# Side-chain replacements in an antibody Fv against a GNAT acetyltransferase

The starting design was an antibody Fv that sat against a helix and the following loop of its target, an acetyltransferase (GNAT) domain-containing protein from Actinomycetes. Every structure here, and every gain, loss or tie, was computed rather than measured.

Target sequence: MTYRFVDTVPTVEEHGALAISVGWHGDFHWESVPASLAGSLCGVVAYDGEEQPVAMGRVVGDGAFYFYLQDVAVHPDHQRQGLGSQVIRRLRDQIEAMAGADCFVGLFATPDGQTLYAREGFVAENTVGMWQVLRPGKE

Starting Fv: VH: QVELVQSGAEVKKPGESLKISCKGSGYNFDWSPIGWVRQAPGKGLEWMGIIFIDFSIIRYSPSFQGQVTISADKSISTAYLQWSSLKASDTAMYYCATEGPYAYAFAYWGQGTLVTVSS VL: DIALTQPASVSGSPGQSITISCTGTSSFTIKYKKVSWYQQHPGKAPKLMIYDVSSRASGVSNRFSGSKSGNTASLTISGLQAEDEADYYCSSFSKKEKVYVFGGGTKLTVL

Co-folded model of the target and the binder:
Amino acid sequence: MTYRFVDTVPTVEEHGALAISVGWHGDFHWESVPASLAGSLCGVVAYDGEEQPVAMGRVVGDGAFYFYLQDVAVHPDHQRQGLGSQVIRRLRDQIEAMAGADCFVGLFATPDGQTLYAREGFVAENTVGMWQVLRPGKE
Amino acid sequence: QVELVQSGAEVKKPGESLKISCKGSGYNFDWSPIGWVRQAPGKGLEWMGIIFIDFSIIRYSPSFQGQVTISADKSISTAYLQWSSLKASDTAMYYCATEGPYAYAFAYWGQGTLVTVSS
Amino acid sequence: DIALTQPASVSGSPGQSITISCTGTSSFTIKYKKVSWYQQHPGKAPKLMIYDVSSRASGVSNRFSGSKSGNTASLTISGLQAEDEADYYCSSFSKKEKVYVFGGGTKLTVL
């Protein structure tokens, strides 16, 4: 399979289609996605031979010291073709071009994604990932 | 206020086609998916499928794949469930539901459409 | 098989607390999944009571609470009232299979 990679932040439509394809439709406040994507430092989208988006990823952060991978996803029908690794490597290349010195790159992995990130040099040790969901105006 | 209004009850014979509707109002119809749920008489709830309206993406339960068609018309804020050839076993109450503000949960439900298929 | 198991029925007296369980199968664990609970009175559409395991939907009495331990979610109704007599369904979404699953339902009888 031949894939075309573009170093760009996914469009709202590309993000939504891929998010839905991997079962993430309920993880986003959809009205906020345009603002969220506009806040990205960089991104990657991969396309199949029919120009359909089949993988994505993006980076948020301060552009200098702290970078976080977000929305790394590969369409289920195109998994195990090396797309995840290529997305991560392209995001790292873009981070290295932005950072002027050593920097931190972090993420929260899904259980299924841990092996991919470990192969790409990410470690899950010596710190604990901690998170919560804030729901303004709700209880 | 969020409202899902479904089309009226139907009495059909086996082999007939049918299209029932679910019209949404009081929320952003395009941003919230519409799910369809079947309840056979005296039985539990069964998820049939869901449509992500703004993306034109449809997912079916494996049990209903190829048995029904889900669609929507954004211009009139309406989702549809349709059969090309009804069976007696399709006799059930059919609900539409949308997630609204609650991820992976159906916050708002239509009143239901009773479909009766008898020979 | 991808399923959620509930007891067919439970009963309690007015003023008591009752708990309804919802357990995933081996092929559909709910340990790390969101769970929701619905109440359905006869002839009516289901009503969302609990989402995200333990959060009450808008307008739902604080007598209703949700919890989860391992592969089992629980709906607890305290201060049981006659109006609580209904069918109750748990539900969850599988991101892997991209399906919603409803439990078989539990009929609550208030004696």
């Amino acid at each position: 399979m031949t894939y075309r990679f573009v170093d760009t932040v996914p469009t709202v439509e590309e993000h939504g289609a891929l998010a839905i394809s991997v079962g993430w439709h309920g993880d986003f406040h959809w009205e906020s996605v345009p603002a969220s994507l506009a806040g990205s430092l960089c991104g990657v989208v991969a396309y199949d031979g029919e120009e359909q988006p089949v993988a994505m990823g993006r980076v948020v952060g301060d552009g200098a010291f702290y970078f976080y991978l977000q929305d790394v996803a590969v369409h289920p029908d195109h998994q195990r073709q090396g797309l995840g690794s290529q997305v991560i490597r392209r995001l790292r290349d873009q981070i290295e071009a932005m950072a002027g010195a050593d920097c931190f790159v972090g993420l929260f992995a899904t259980p299924d994604g841990q092996t991919l990130y470990a192969r790409e040099g990410f470690v899950a040790e010596n710190t604990v990932g901690m998170w919560q969901v804030l729901r303004p105006g709700k209880e | 206020q969020v409202e899902l209004v479904q089309s009226g009850a139907e009495v059909k014979k086996p082999g007939e086609s049918l299209k029932i509707s679910c019209k949404g109002s009081g929320y952003n119809f395009d941003w919230s998916p519409i799910g369809w749920v079947r309840q056979a008489p005296g039985k539990g709830l069964e998820w049939m499928g869901i449509i992500f309206i703004d993306f034109s993406i449809i997912r079916y339960s494996p049990s209903f794949q190829g048995q029904v068609t889900i669609s929507a018309d954004k211009s009139i804020s309406t989702a549809y469930l349709q059969w090309s050839s009804l069976k007696a076993s399709d006799t059930a109450m059919y609900y539409c539901a949308t997630e609204g503000p609650y991820a992976y949960a159906f916050a708002y439900w239509g009143q239901g459409t009773l479909v009766t298929v008898s020979s | 098989d991808i399923a959620l198991t509930q007891p067919a029925s439970v009963s309690g007296s007015p003023g008591q607390s009752i708990t309804i369980s919802c357990t995933g199968t081996s092929s559909f664990t709910i340990k790390y999944k969101k769970v929701s609970w619905y109440q359905q009175h006869p002839g009516k559409a289901p009503k969302l009571m609990i989402y995200d395991v333990s959060s009450r939907a808008s307008g739902v009495s604080n007598r209703f609470s949700g919890s989860k331990s391992g592969n089992t979610a629980s709906l607890t109704i305290s201060g049981l009232q006659a109006e609580d007599e209904a069918d109750y369904y748990c539900s969850s979404f599988s991101k892997k299979e991209k399906v919603y699953v409803f439990g078989g339902g539990t009929k609550l009888t208030v004696l």

Numbering is sequential along each chain. VH Phe52, Phe55 and Ile57 gathered around target Ile20 on the helix, while VH CDR3 and VL CDR3 met the loop from target Gly23 to Asp27. VL Asp52 formed a salt bridge with target Arg135. Each design was built from, and compared with, the best one so far, called the reference.

## VL Lys95→Ile

VL Lys95 lay against target Gly23 and Trp24 and formed a salt bridge with Asp27. Basically, replacing it with isoleucine pushed predicted binding sharply downward. The variant could not be placed reliably, but a short, uncharged side chain would presumably forfeit the salt bridge.

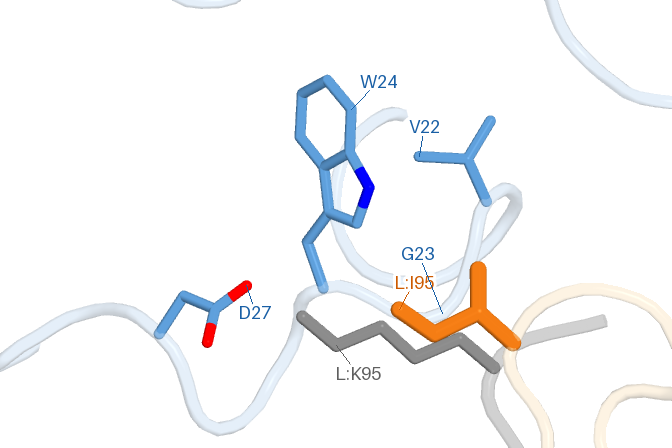
VL Lys95→Ile near target Val22, Gly23, Trp24 and Asp27, with the old side chain gray, the new one orange and target residues blue. Throughout, dashed lines are the polar contacts of just the one model drawn; the text follows the consensus of the predictions, so the two can differ.

## VH Tyr104→Asn / VL Tyr51→Asn / VL Tyr100→Arg

VH Tyr104 covered target Trp24 through Asp27, hydrogen-bonding to Asp27 and the Gly23 and Gly26 backbone. VL Tyr51 grazed target Arg135, and VL Tyr100 both rested on and hydrogen-bonded to target His25.

Set against the reference, this variant was far inferior in predicted binding, with no dependable pose. Removing two rings from the target loop was the likely cost, though their effects were not separated.

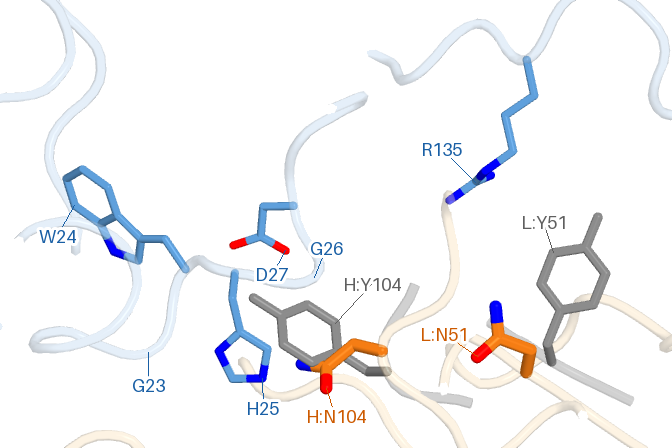
VH Tyr104→Asn / VL Tyr51→Asn with target Gly23 through Asp27 and Arg135.

## VH Ala103→Ser / VL Ser55→Lys

VH Ala103 touched target Gly26, and VL Ser55 just reached target Arg135. With serine and lysine in their respective places, modeled binding held steady, and neither was kept.

VH Ser103 hydrogen-bonded to the target Gly26 backbone. However, VL Lys55 put positive charge beside target Arg135, which lost its salt bridge to VL Asp52. A gain and a loss may have canceled.

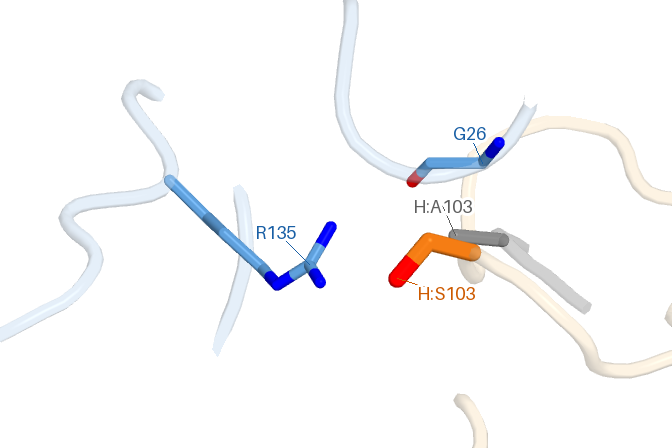
VH Ala103→Ser with target Gly26 and Arg135.

## VH Glu99→Asp / VH Pro101→Gly / VL Phe93→Met

VH Glu99 hydrogen-bonded to target His25, VH Pro101 brushed target Lys138, and VL Phe93 leaned on target Gly23 and His25. Together, the replacements greatly weakened predicted binding and left the pose uncertain. A shorter acid, a floppier loop and a missing ring could each have contributed.

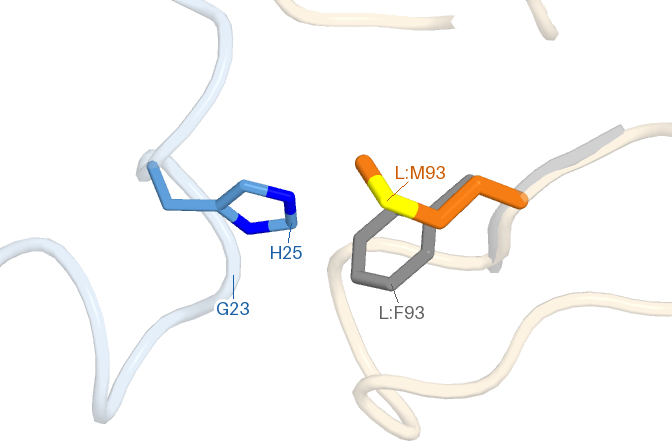
VL Phe93→Met, overlaid on the reference pose, beside target Gly23 and His25.

## VH Ile57→Asp / VH Ala103→Leu / VL Tyr51→Glu

VH Ile57 sat on target Ala17 and Ile20, VH Ala103 met target Gly26, and VL Tyr51 skimmed target Arg135. When modeled, this combination appeared to impair binding severely. No trustworthy pose emerged, although charge on a hydrophobic patch and extra bulk against the loop were both plausible causes.

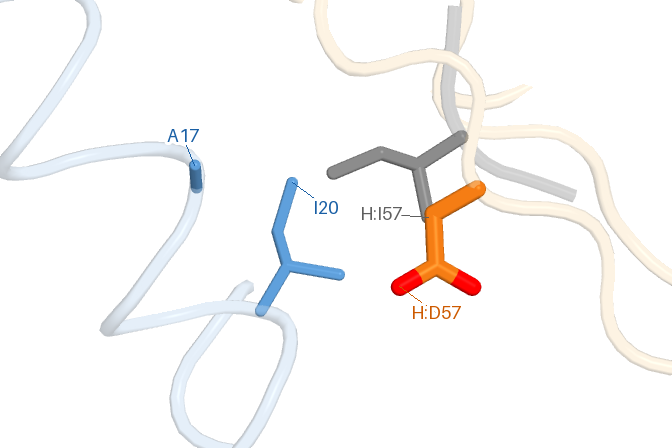
VH Ile57→Asp beside target Ala17 and Ile20.

## VH Ala103→Gln / VL Lys95→Met

VH Ala103 contacted target Gly26, while VL Lys95 paired with target Asp27. With these replacements, predicted binding came out much weaker than for the reference, still the starting design.

The new contacts were unresolved. Methionine roughly matches lysine's shape but lacks its charge, which again suggested a need for the salt bridge, though glutamine might also have crowded the loop.

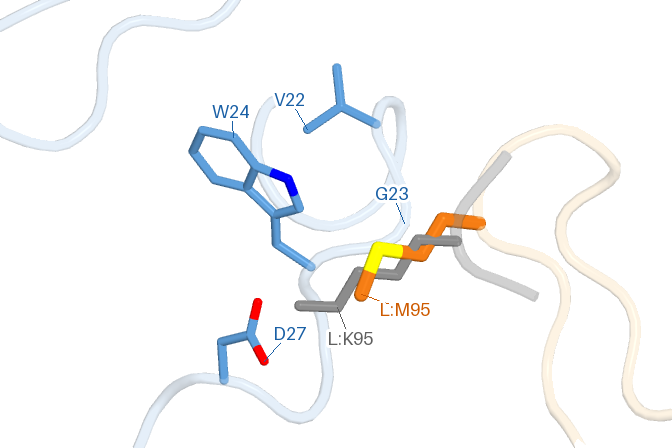
VL Lys95→Met with target Val22, Gly23, Trp24 and Asp27.

## VH Trp31→Phe / VH Ile58→Thr / VL Tyr32→Asn

VH Trp31 rested against target Trp30 and Glu31, whereas VH Ile58 and VL Tyr32 had no consistent target partner. Basically, this trio pushed predicted binding upward, and all three entered the new reference.

VH Phe31 still touched target Glu31, and the other two made no lasting contact. The contacts did not explain the gain, and no single replacement could be credited.

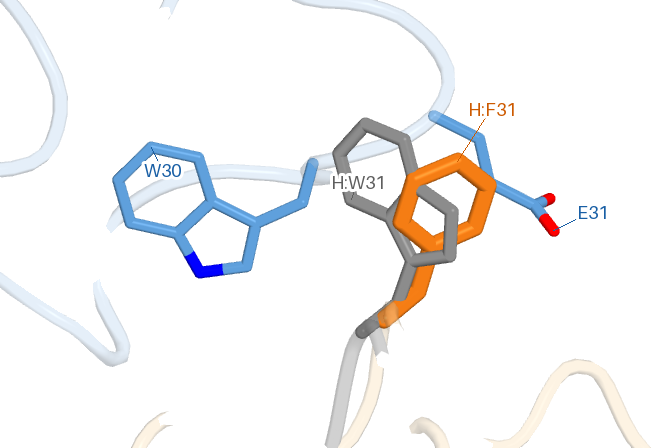
VH Trp31→Phe beside target Trp30 and Glu31.

## VL Ser58→Asn / VL Phe93→Leu

VL Ser58 had only glancing contact with target Glu139, while VL Phe93 covered target Gly23 and His25. Compared with the new reference, the variant's computed binding was far inferior, and its placement was unclear. Leucine was the likelier cause, since it is hydrophobic but cannot reproduce a flat aromatic face.

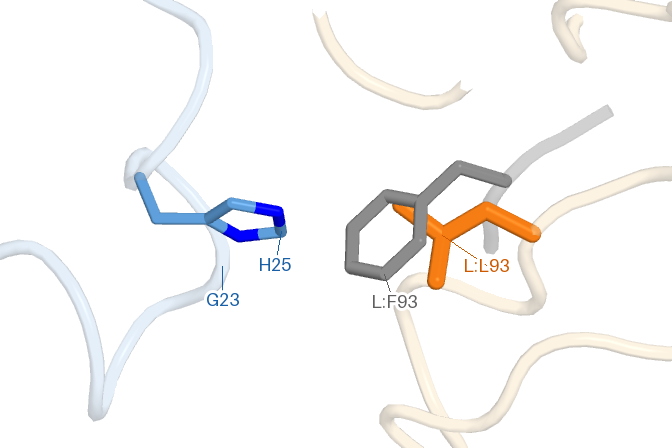
VL Phe93→Leu beside target Gly23 and His25.

## VH Phe31→His / VH Ile57→Leu

VH Phe31 touched target Glu31, and VH Ile57 lay on target Ala17 and Ile20. With histidine and leucine there, predicted binding weakened drastically. Without a reliable pose, it remained open whether the more polar ring or the shifted branch point mattered more.

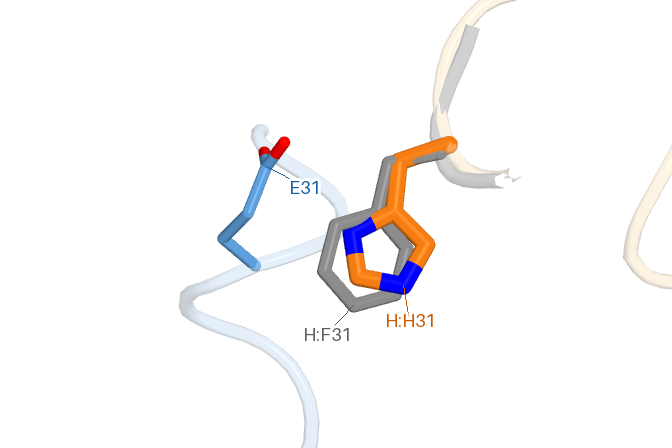
VH Phe31→His beside target Glu31.

## VH Phe31→Arg / VL Lys95→Asn

VH Phe31 bordered target Glu31, and VL Lys95 ran past target Gly23 and Trp24 to Asp27. These replacements weakened predicted binding by a wide margin, leaving no convincing pose. Arginine could in principle pair with the glutamate, but any benefit was probably outweighed by losing the ring or lysine's reach and charge.

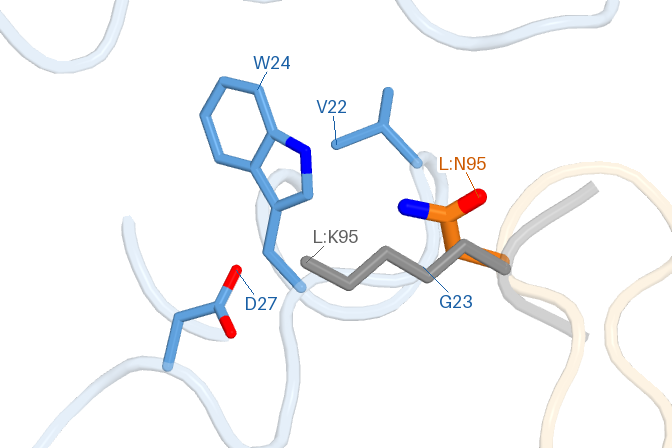
VL Lys95→Asn with target Val22, Gly23, Trp24 and Asp27.

## VH Ile57→Val / VL Phe93→Asn / VL Lys95→Ser

VH Ile57 contacted target Ala17 and Ile20. VL Phe93 and Lys95 shared target Gly23, the former also meeting His25 and the latter Trp24 and Asp27.

What was modeled here was a smaller side chain at each site, and it appeared to impair binding heavily. The geometry was uncertain, but packing was probably lost along with the salt bridge.

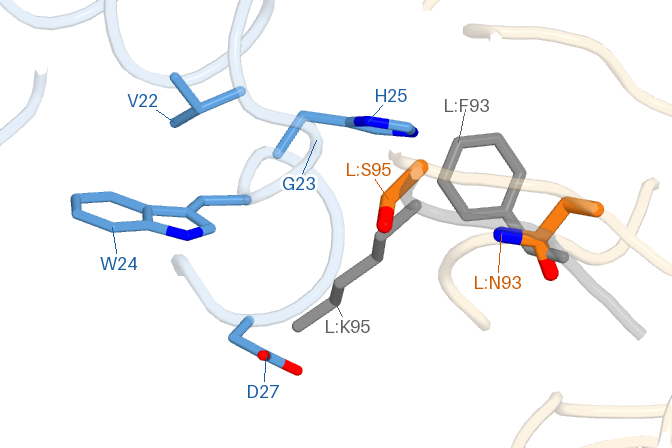
VL Phe93→Asn / VL Lys95→Ser with target Val22 through His25 and Asp27.

## VL Tyr100→Gln

VL Tyr100 held target His25 through both packing and a hydrogen bond. With glutamine, predicted binding came out weaker than for the reference. VL Gln100 made no persistent target contact, suggesting that hydrogen-bonding ability was not enough without tyrosine's length and rigidity.

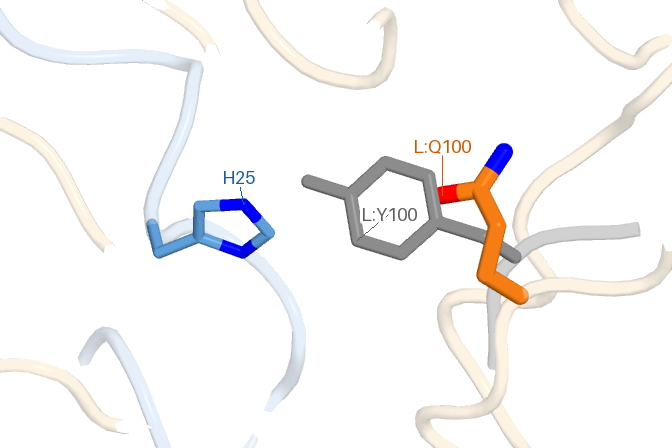
VL Tyr100→Gln beside target His25.

## VH Tyr102→Arg / VH Ala103→Ser

VH Tyr102 only grazed target Lys138, and VH Ala103 sat against target Gly26. Basically, the pair pushed modeled binding upward, and this design became the reference.

VH Arg102 lay along target Asp27, Phe28 and His29 and hydrogen-bonded to the Asp27 backbone, while VH Ser103 bonded to target Gly26, backbone to backbone. The VH Pro101 backbone gained a hydrogen bond to target Arg135, and VH Tyr104 gained packing against target Trp24, although VL Tyr100 lost its packing against target His25. Broader coverage of the loop probably helped. Serine had earlier been part of a tie, but neither replacement was tested alone.

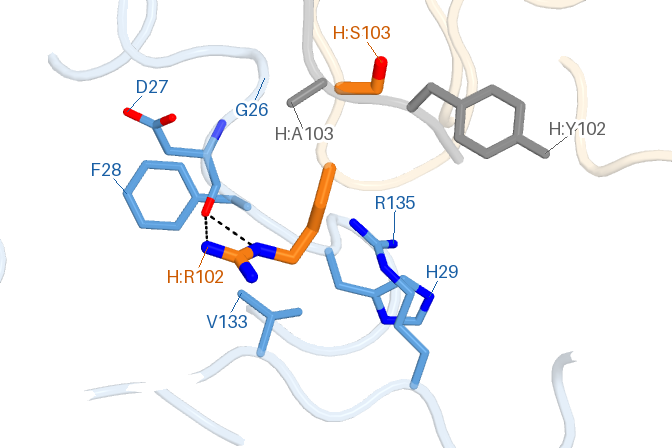
VH Tyr102→Arg / VH Ala103→Ser, with the old binder overlaid on the new pose, near target Gly26 through His29, Val133 and Arg135.

## VH Asp54→Lys

VH Asp54 had no regular contact with the target. Set against the reference, the lysine variant was superior in predicted binding and was carried forward.

VH Lys54 just brushed target Val12, and neighboring VH Phe55 now settled against that valine. The benefit may have come from this packing, or from the charge reversal suiting a helix that includes target Glu13, though no salt bridge appeared.

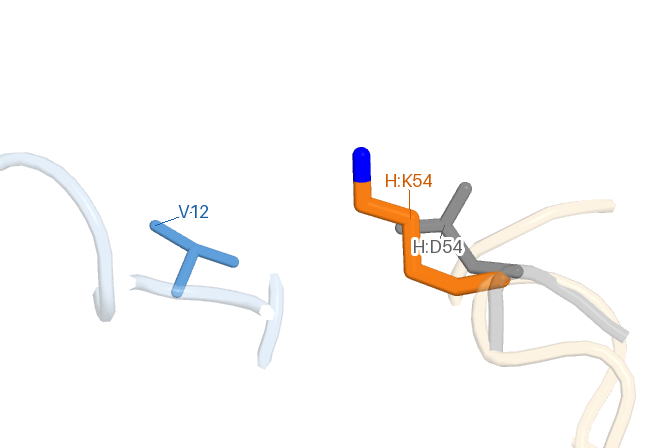
VH Asp54→Lys beside target Val12.

## VL Tyr51→Gln

VL Tyr51, a framework residue, made marginal contact with target Arg135. With glutamine, computed binding held steady, so the reference kept tyrosine. The new contact was just as faint, suggesting that the ring contributed little.

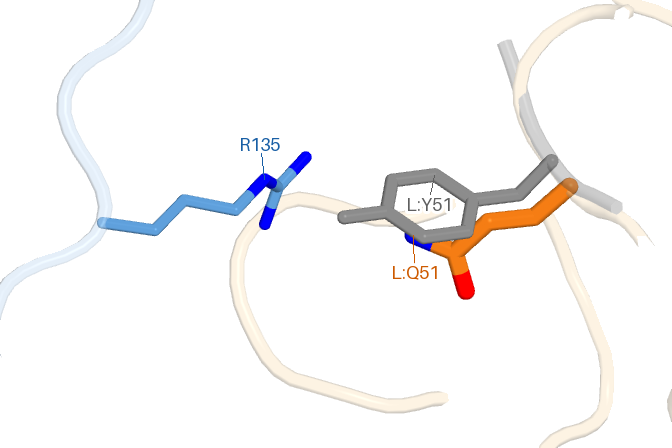
VL Tyr51→Gln beside target Arg135.

## VH Ile50→Leu / VH Arg59→Tyr

VH Ile50 skimmed target His25, and VH Arg59 hydrogen-bonded to the target Ile20 backbone. The two replacements weakened predicted binding and were dropped.

VH Leu50 still skimmed target His25, while VH Tyr59 rested on target Ile20 without the hydrogen bond. The VH Pro101 bond to target Arg135 and VL Lys98 packing against target Gly23 also disappeared. Losing arginine's bond plausibly loosened the fit, though leucine could have contributed.

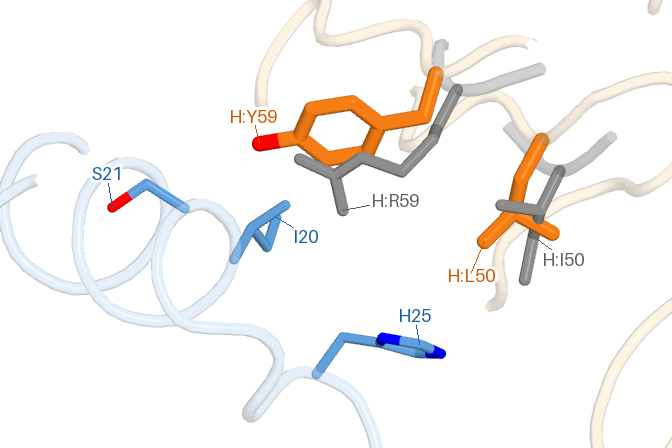
VH Ile50→Leu / VH Arg59→Tyr with target Ile20, Ser21 and His25.

## The final design and what the target favored

The best design overall carried VH Trp31→Phe / Asp54→Lys / Ile58→Thr / Tyr102→Arg / Ala103→Ser and VL Tyr32→Asn. Its predicted binding was far better than that of the start, with moderate confidence in the modeled interface.

Final Fv: VH: QVELVQSGAEVKKPGESLKISCKGSGYNFDFSPIGWVRQAPGKGLEWMGIIFIKFSITRYSPSFQGQVTISADKSISTAYLQWSSLKASDTAMYYCATEGPRSYAFAYWGQGTLVTVSS VL: DIALTQPASVSGSPGQSITISCTGTSSFTIKNKKVSWYQQHPGKAPKLMIYDVSSRASGVSNRFSGSKSGNTASLTISGLQAEDEADYYCSSFSKKEKVYVFGGGTKLTVL

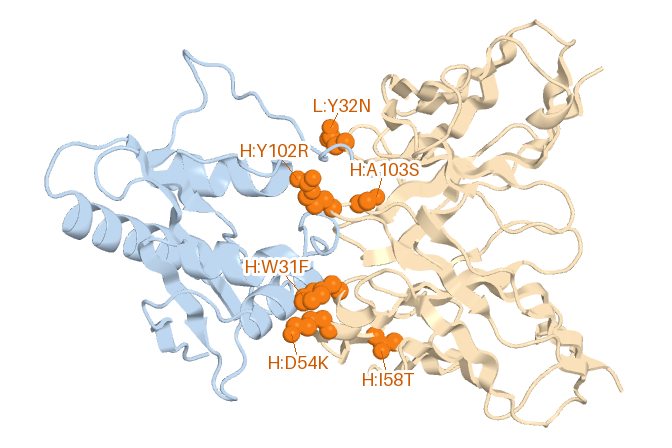
The whole final complex, with the target pale blue, the binder pale orange and side chains that differ from the start as orange spheres.

On the target loop, the predictions favored aromatic residues at VH 104, VL 93 and VL 100, a long positive side chain at VL 95 for target Asp27, and VH Glu99 bonding to target His25. VH Arg102 with Ser103 extended that coverage to target His29.

On the helices, they favored hydrophobic contact from VH Phe31, Phe52, Phe55 and Ile57, a backbone hydrogen bond from VH Arg59, and lysine over aspartate at VH 54. Of these preferences, only VL 95, VL 100 and VH 54 were tested singly, and VH Phe52 and Phe55 were never varied.

The predictions argued against neutralizing VL Lys95, removing the rings around target His25, altering VH Ile57, or placing positive charge beside target Arg135, where VL Asp52 supplied the complementary acid.